Fitting a helical minibinder to a Parasutterella phage tail protein

A surface assembled from helix, strand and loop poses an awkward chemical problem. The binder has to cover exposed nonpolar groups without crowding them, while finding partners for any polar atoms it cuts off from water. Here that surface belongs to a phage tail protein from Parasutterella, possibly a single domain of it, and the binder is a 70-residue chain with two helices joined by a loop.

The target sequence: MASVLGCYGPMPFYCSENAIFNYKDLKSSKQIRWAEHSVYQGKTIKEFLGYSPLEVSFSLRFDASRGIAPLIGIPLLEKLLDQHIALPLIVGGVYMGMMAMDKFDVQHKFFGKGGACIVAEVSVSFSEVGNGLFDGLI

The starting binder: SREMFERAEEISRELQKEYRALIAKEYKRRASSDDPDEEILEELPEQAENLAEAMRMFEKIIRKLMRRLQ

All structures and binding effects here are computed rather than measured, and may be mistaken. Each mutant is built on the working design, the best one so far, and compared with it. The starting binder has no reliable placement on the target, so its residues have no assignable contacts.

The first mutant changes leucine 15 to proline in the first helix, and leucine 51 to glutamate and phenylalanine 58 to tryptophan in the second. Following these substitutions, the complex is predicted to be less stable. No dependable binding mode appears, although a mid-helix proline, which cannot donate a backbone hydrogen bond, is a plausible liability.

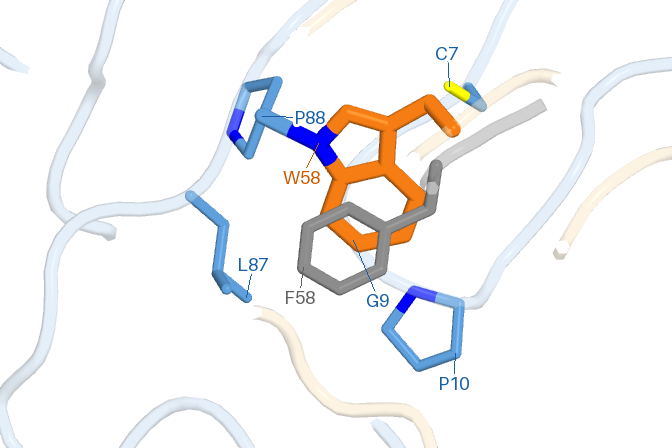
Phenylalanine 58 to tryptophan near target Cys7, Pro10 and Pro88, with the old side chain gray, the new one orange and target residues blue. These views use one predicted model apiece and draw its polar contacts as dashes; the text goes by what most predictions agree on, which may be fewer bonds.

Next, glutamate 18 goes to arginine and glutamate 26 to aspartate, both in the first helix. This variant is predicted to bind less strongly. One substitution reverses a charge and the other introduces a poorer helix former, but with the placement unresolved neither can be blamed.

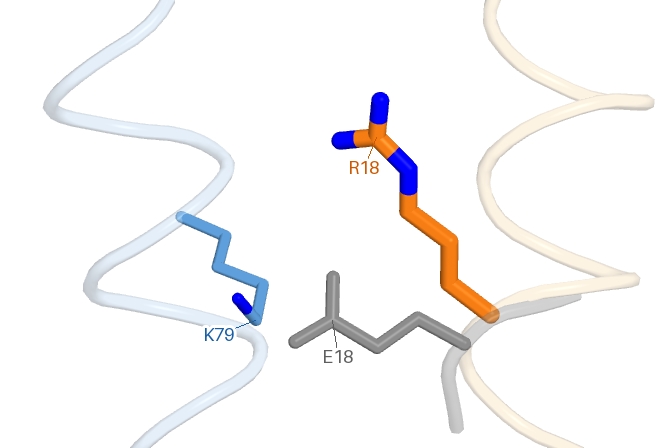
Glutamate 18 to arginine, shown with target Lys79.

In the second helix, the next mutant takes glutamate 39 to serine, alanine 54 to arginine, isoleucine 62 to valine and leucine 65 to methionine. The modelled complex is likely looser than with the working design. The binder still has no settled position, so contacts offer no explanation.

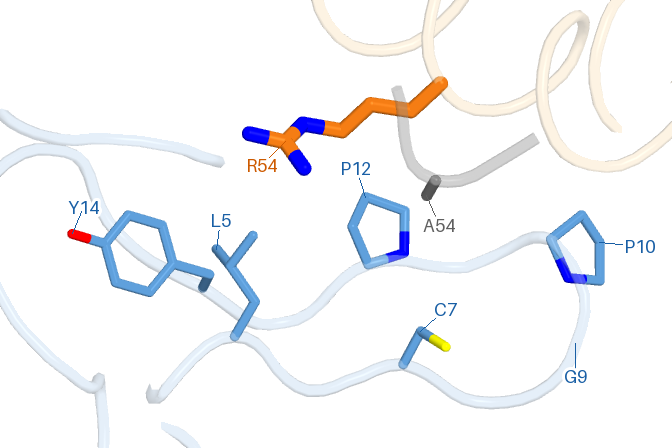
Alanine 54 to arginine, with target Cys7, Pro10, Pro12 and Tyr14.

Another combination is leucine 15 to tyrosine, tyrosine 19 to tryptophan, aspartate 35 to glutamate in the loop, and leucine 51 to isoleucine. For binding, the set is predicted to be roughly neutral. Larger aromatics on the first helix bring no defined interface, and the starting sequence stays.

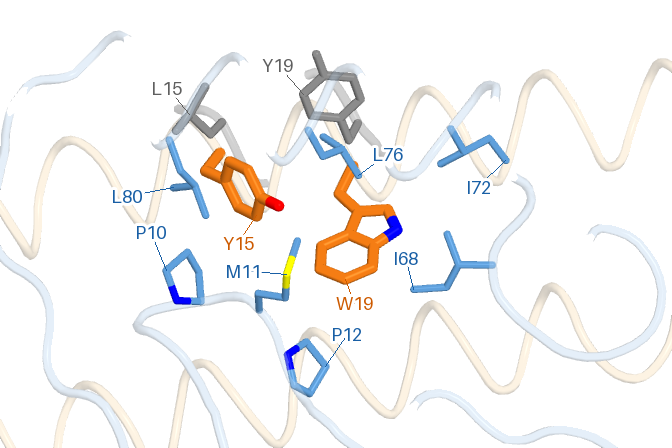
Tyrosine 19 to tryptophan and leucine 15 to tyrosine, with target Met11, Ile72, Leu76 and Leu80.

Glutamate 46 to proline is then paired with leucine 51 to glutamate. Grafting these onto the working design is expected to loosen its grip. The placement remains uncertain. A proline could distort the second helix, and the glutamate trades nonpolar surface for a charge that is costly to bury.

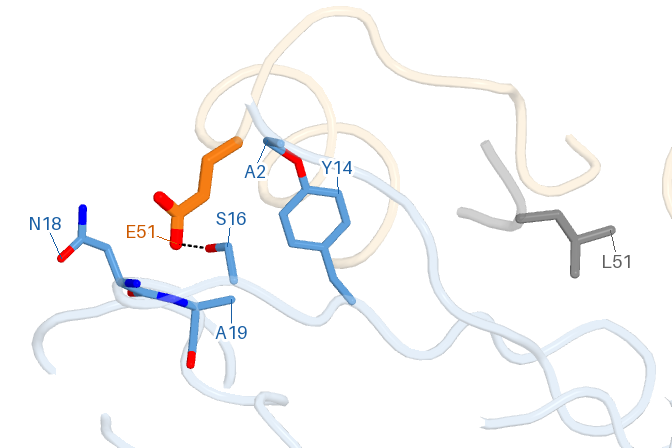
Leucine 51 to glutamate near target Tyr14, Ser16 and Asn18, with the old binder laid onto the new pose.

The following mutant carries isoleucine 11 to methionine, tyrosine 19 to lysine and phenylalanine 58 to histidine. With these, the modelled complex is less stable. Two aromatic positions become more polar, but there is again no trustworthy interface to interpret.

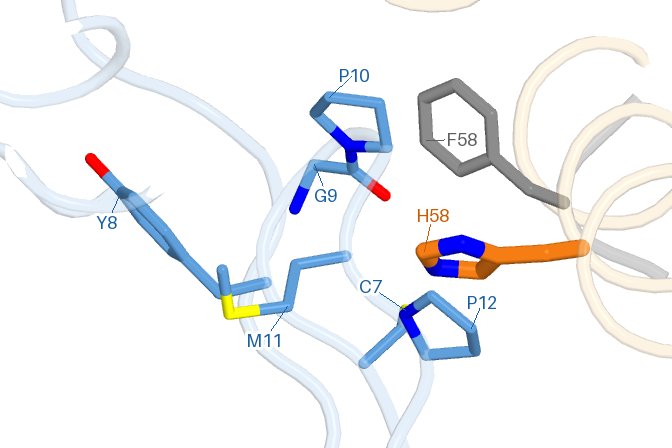
Phenylalanine 58 to histidine beside target Cys7 through Pro12, with the old binder laid onto the new pose.

Now isoleucine 11 goes to valine, glutamate 43 to asparagine and phenylalanine 58 to valine. This variant is predicted to bind far more strongly, and it becomes the working design. A definite binding mode emerges. The binder's Val58 nestles against target Val4, Cys7, Pro10 and Pro12, its Val11 lies on target Gln83 and Ile85, and its Asn43 just grazes target Ala64 and Ser65. I suspect that a ring at 58, whether phenylalanine, tryptophan or histidine, is too bulky to let the helix seat, although the three substitutions are not separated.

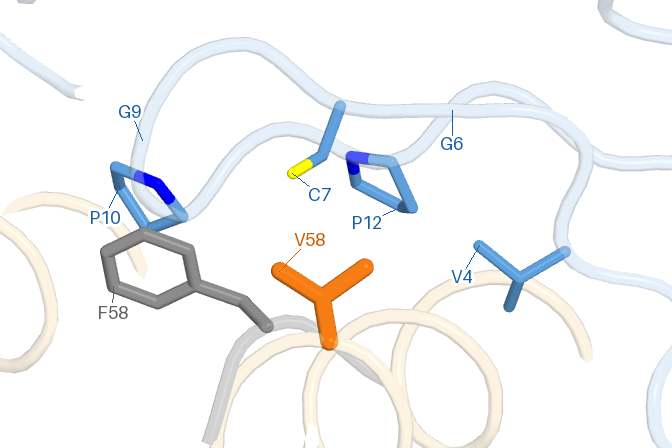
Phenylalanine 58 to valine among target Val4, Cys7, Pro10 and Pro12, with the old binder laid onto the new pose.

On this background come serine 12 to alanine, isoleucine 40 to lysine, valine 58 to alanine and methionine 66 to leucine. Besides the Val58 cluster, the old side chains touch target Pro10 (from 12), Pro88 (from 66) and, faintly, Ala64 and Ala116 (from 40). The resulting complex is expected to be looser. Ala58 keeps only target Cys7, Ala12 hardly reaches Pro10, and Leu66 has no lasting partner, while Lys40 finds target Ser65. Alanine may be too small to fill the space at 58.

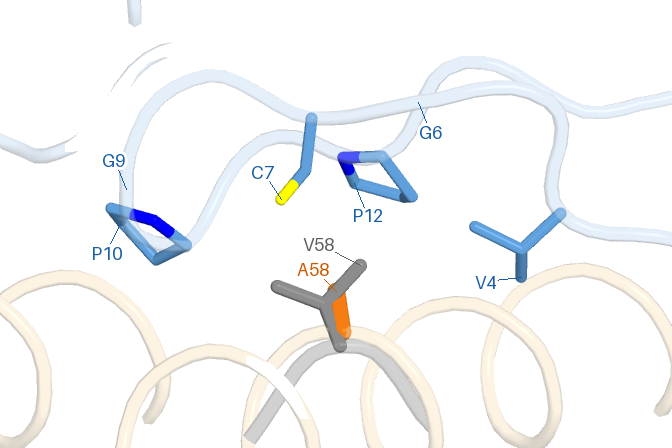
Valine 58 to alanine, with target Val4, Cys7, Pro10 and Pro12.

The next set is tyrosine 19 to leucine, isoleucine 40 to alanine, leucine 51 to valine and arginine 68 to alanine. The binder's Tyr19 rests on target Leu76 and its Leu51 on target Pro12, Tyr14 and Ile68; Ile40 is marginal and Arg68 has no regular partner. The combination is predicted to be beneficial and is carried forward. Leu19 retains target Leu76, Val51 retains Tyr14 and Ile68, and neither alanine engages. Elsewhere, binder Arg29 gains target Leu71 as binder Ile23 leaves Ile72. Smaller side chains may let the helices settle more comfortably, though the contacts alone do not explain the gain.

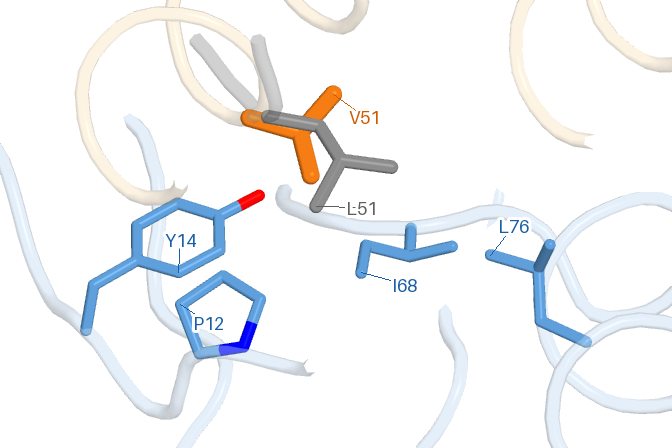
Leucine 51 to valine, with target Pro12, Tyr14, Ile68 and Leu76.

Serine 12 to valine is tried with glutamate 46 to glutamine. The serine sits on target Pro10, and the glutamate hydrogen bonds to target Asn18. Adding the pair to the working design is expected to weaken its hold. Val12 reaches target Gly9 and Pro10, while Gln46 only brushes Asn18. Some new contacts form, but binder Leu15 loses target Met11 and Leu76. A branched side chain at 12 may lever the first helix away from its nonpolar partners.

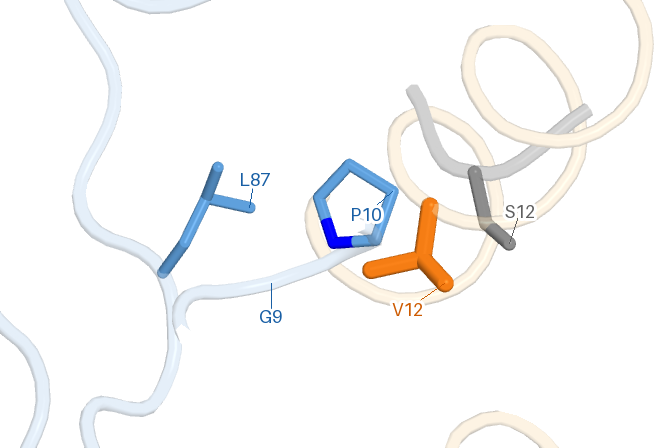
Serine 12 to valine, with target Gly9, Pro10 and Leu87.

Then come alanine 24 to lysine, methionine 55 to glutamine and valine 58 to alanine. Ala24 is clear of the target, whereas Met55 and Val58 both bear on its Pro12. Following these changes, the complex is predicted to be much less stable. The binder shifts, leaving Gln55 skimming target Gly9 and Pro10, Ala58 on Gly9, and Lys24 unengaged. A new salt bridge from binder Glu18 to target Lys79 evidently cannot make up for losing the nonpolar cover over Pro12.

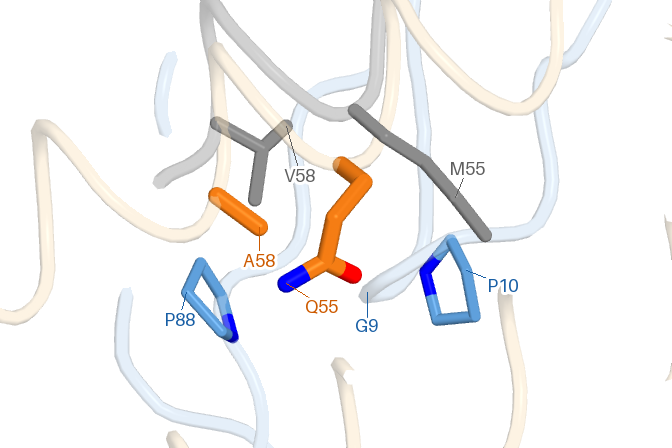
Valine 58 to alanine and methionine 55 to glutamine near target Gly9, Pro10 and Pro88, with the old binder laid onto the new pose.

Glutamate 46 to glutamine returns with methionine 55 to alanine and methionine 57 to isoleucine. The original residues contact target Asn18, Pro12 and Val4, respectively. This variant is expected to bind far less strongly, and it has no reliable placement at all. Both replacements of Met55 have accompanied large losses, suggesting that its long nonpolar side chain matters, though neither was made alone.

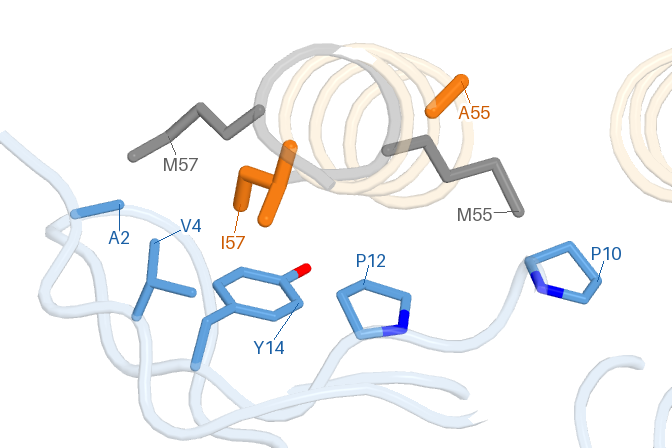
Methionine 57 to isoleucine and methionine 55 to alanine, with target Val4, Pro10, Pro12 and Tyr14.

The next mutant combines arginine 30 to alanine with glutamate 46 to glutamine. The arginine only grazes target Ala64 and Ala69, and the glutamate has its hydrogen bond to target Asn18. The modelled complex is likely tighter, and this becomes the working design. Ala30 makes no lasting contact and Gln46 gives up the hydrogen bond, as does binder Glu53 with the backbone of target Ala2. However, binder Gln47 now lies against target Ile68 and Ala69 and hydrogen bonds to the Ala69 backbone. Removing the arginine may make room for it. The result also points away from Gln46 as the cause of the earlier losses.

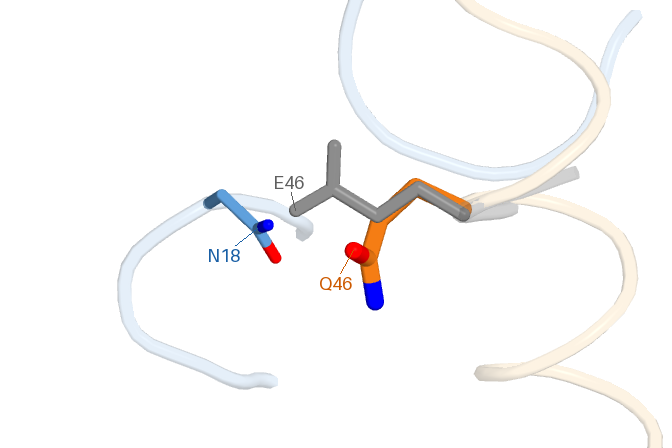
Glutamate 46 to glutamine beside target Asn18.

Leucine 19 to methionine, leucine 65 to methionine and methionine 66 to lysine follow, at positions now touching target Leu76, Tyr95 and Met98, respectively. For binding, they are predicted to be detrimental. Both new methionines keep their partners and Met65 adds target Pro88, but Lys66 lets go of Met98. Binder Glu26, Arg29 and Asn50 also lose contacts, despite gains at Phe5 and Ile62. Lysine may be a poor match for this nonpolar patch.

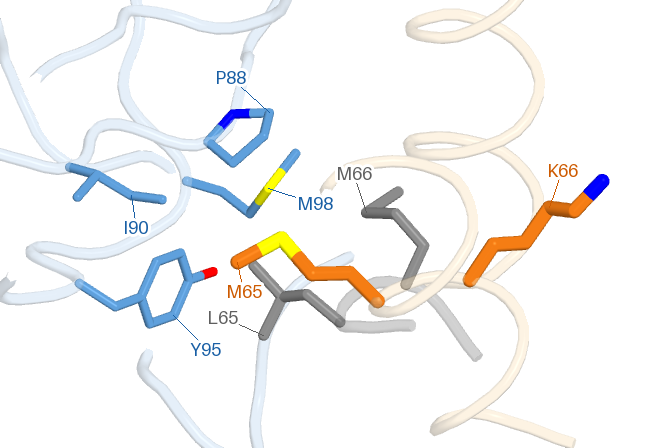
Leucine 65 to methionine and methionine 66 to lysine, with target Pro88, Ile90, Tyr95 and Met98.

Arginine 7 to tyrosine comes with aspartate 37 to arginine. Arg7 hydrogen bonds to target Gln83 and lies on Ile85, while Asp37, in the binder's loop, sits against target Lys113. Grafting these onto the working design is expected to loosen its grip greatly. Tyr7 preserves both interactions, but Arg37 leaves Lys113, plausibly through charge repulsion. Binder Val11, Leu15 and Glu18 also lose contacts, so the tyrosine may be disturbing the first helix too.

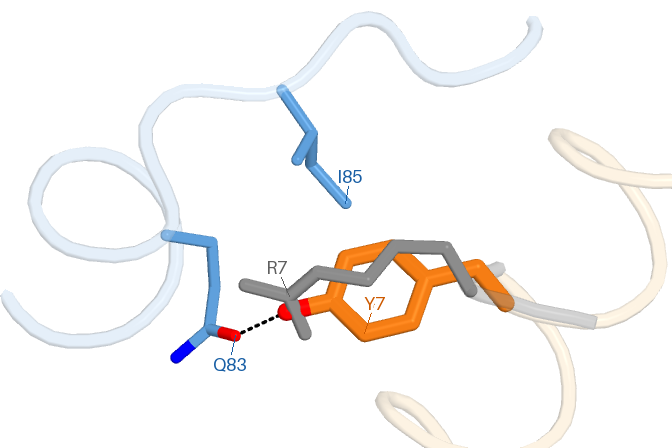
Arginine 7 to tyrosine, with target Gln83 and Ile85.

Glutamine 46 to glutamate, a reversion, is paired with methionine 57 to isoleucine. The glutamine is at the fringe of target Asn18, and the methionine covers target Val4. The modelled complex is about equally stable, so the working design is kept. Glu46 recovers the hydrogen bond to Asn18 and Ile57 still covers Val4. Unless the effects cancel, both positions tolerate these swaps, which strengthens the inference that Met55 and Arg30 were the important sites in their respective mutants.

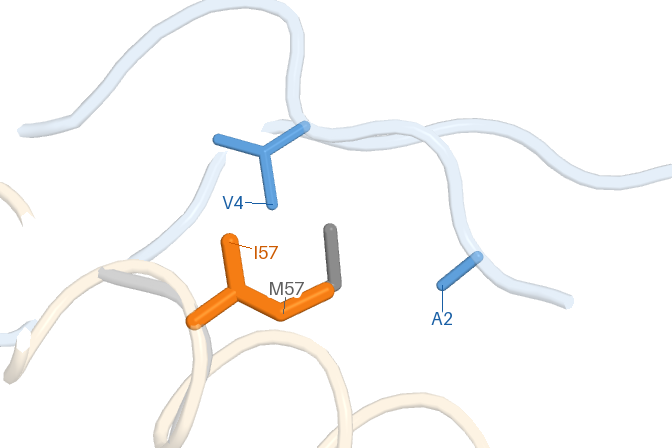
Methionine 57 to isoleucine, with target Ala2 and Val4.

Serine 12 to glycine is combined with leucine 22 to isoleucine. The serine contacts target Pro10, and the leucine spans Ile72, Pro75 and Leu76 on the target helix. This variant is predicted to bind less strongly. Gly12 scarcely meets Pro10, and although Ile22 adds target Leu71, binder Leu19 comes off Leu76 and binder Arg29 off Leu71. Both substitutions lower helix propensity, which may unsettle this face.

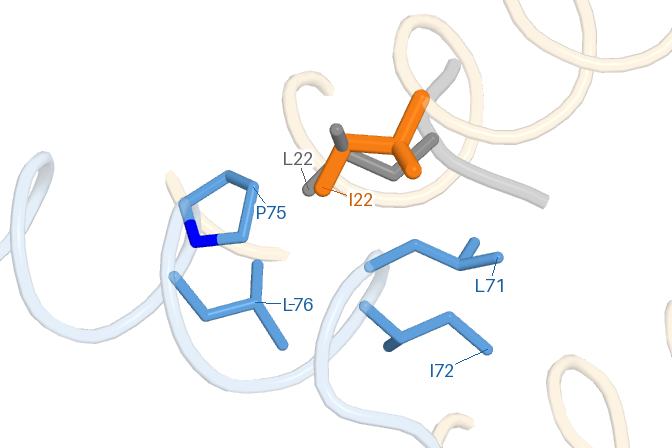
Leucine 22 to isoleucine, with target Leu71, Ile72, Pro75 and Leu76.

The best design is therefore the one reached with arginine 30 to alanine and glutamate 46 to glutamine. It also carries Val11, Leu19, Ala40, Asn43, Val51, Val58 and Ala68, has a confidently modelled interface, and is predicted to bind far better than the starting sequence.

Its sequence: SREMFERAEEVSRELQKELRALIAKEYKRAASSDDPDEEALENLPQQAENVAEAMRMVEKIIRKLMRALQ

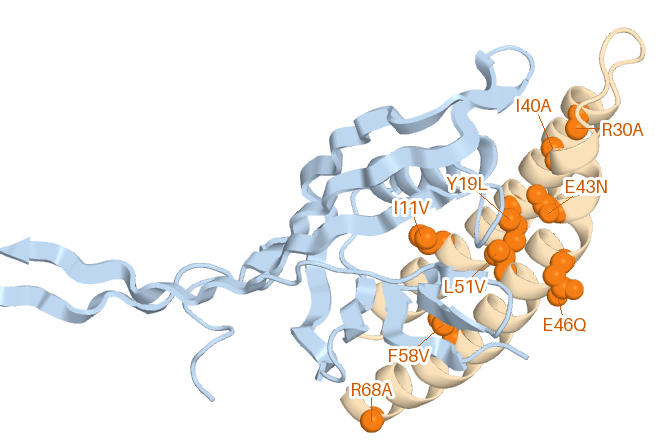
The whole final complex, with the target pale blue, the binder pale orange and side chains that differ from the start as orange spheres.

The predictions favor a largely nonpolar interface with carefully sized side chains, bearing in mind that every substitution was tested in company. On the binder's second helix, they favor valine at 58 against target Val4, Cys7, Pro10 and Pro12, methionine at 55 over Pro12, and a compact aliphatic residue at 51 against Tyr14 and Ile68. Position 57 appears to accept methionine or isoleucine, while Ile62, Leu65, Met66 and Leu69 extend the cover to target Pro88, Tyr95 and Met98. On the first helix, they favor valine at 11 against target Ile85, serine at 12 beside Pro10, and leucines at 15, 19 and 22 around Leu76.

The favored polar contacts run from binder Arg7 to target Gln83, from Gln47 to the target backbone at Ala64 and Ala69, from Asn50 to target Asn18, and from an acidic loop bearing Asp35 and Asp37 to target Lys113. The predictions argue against rings or alanine at 58, short or polar residues at 55, replacing Ser12, positive charge at 37 or 66, and prolines within the helices. At the marginal positions 30 and 40, they favor alanine over a long side chain that only just reaches the target.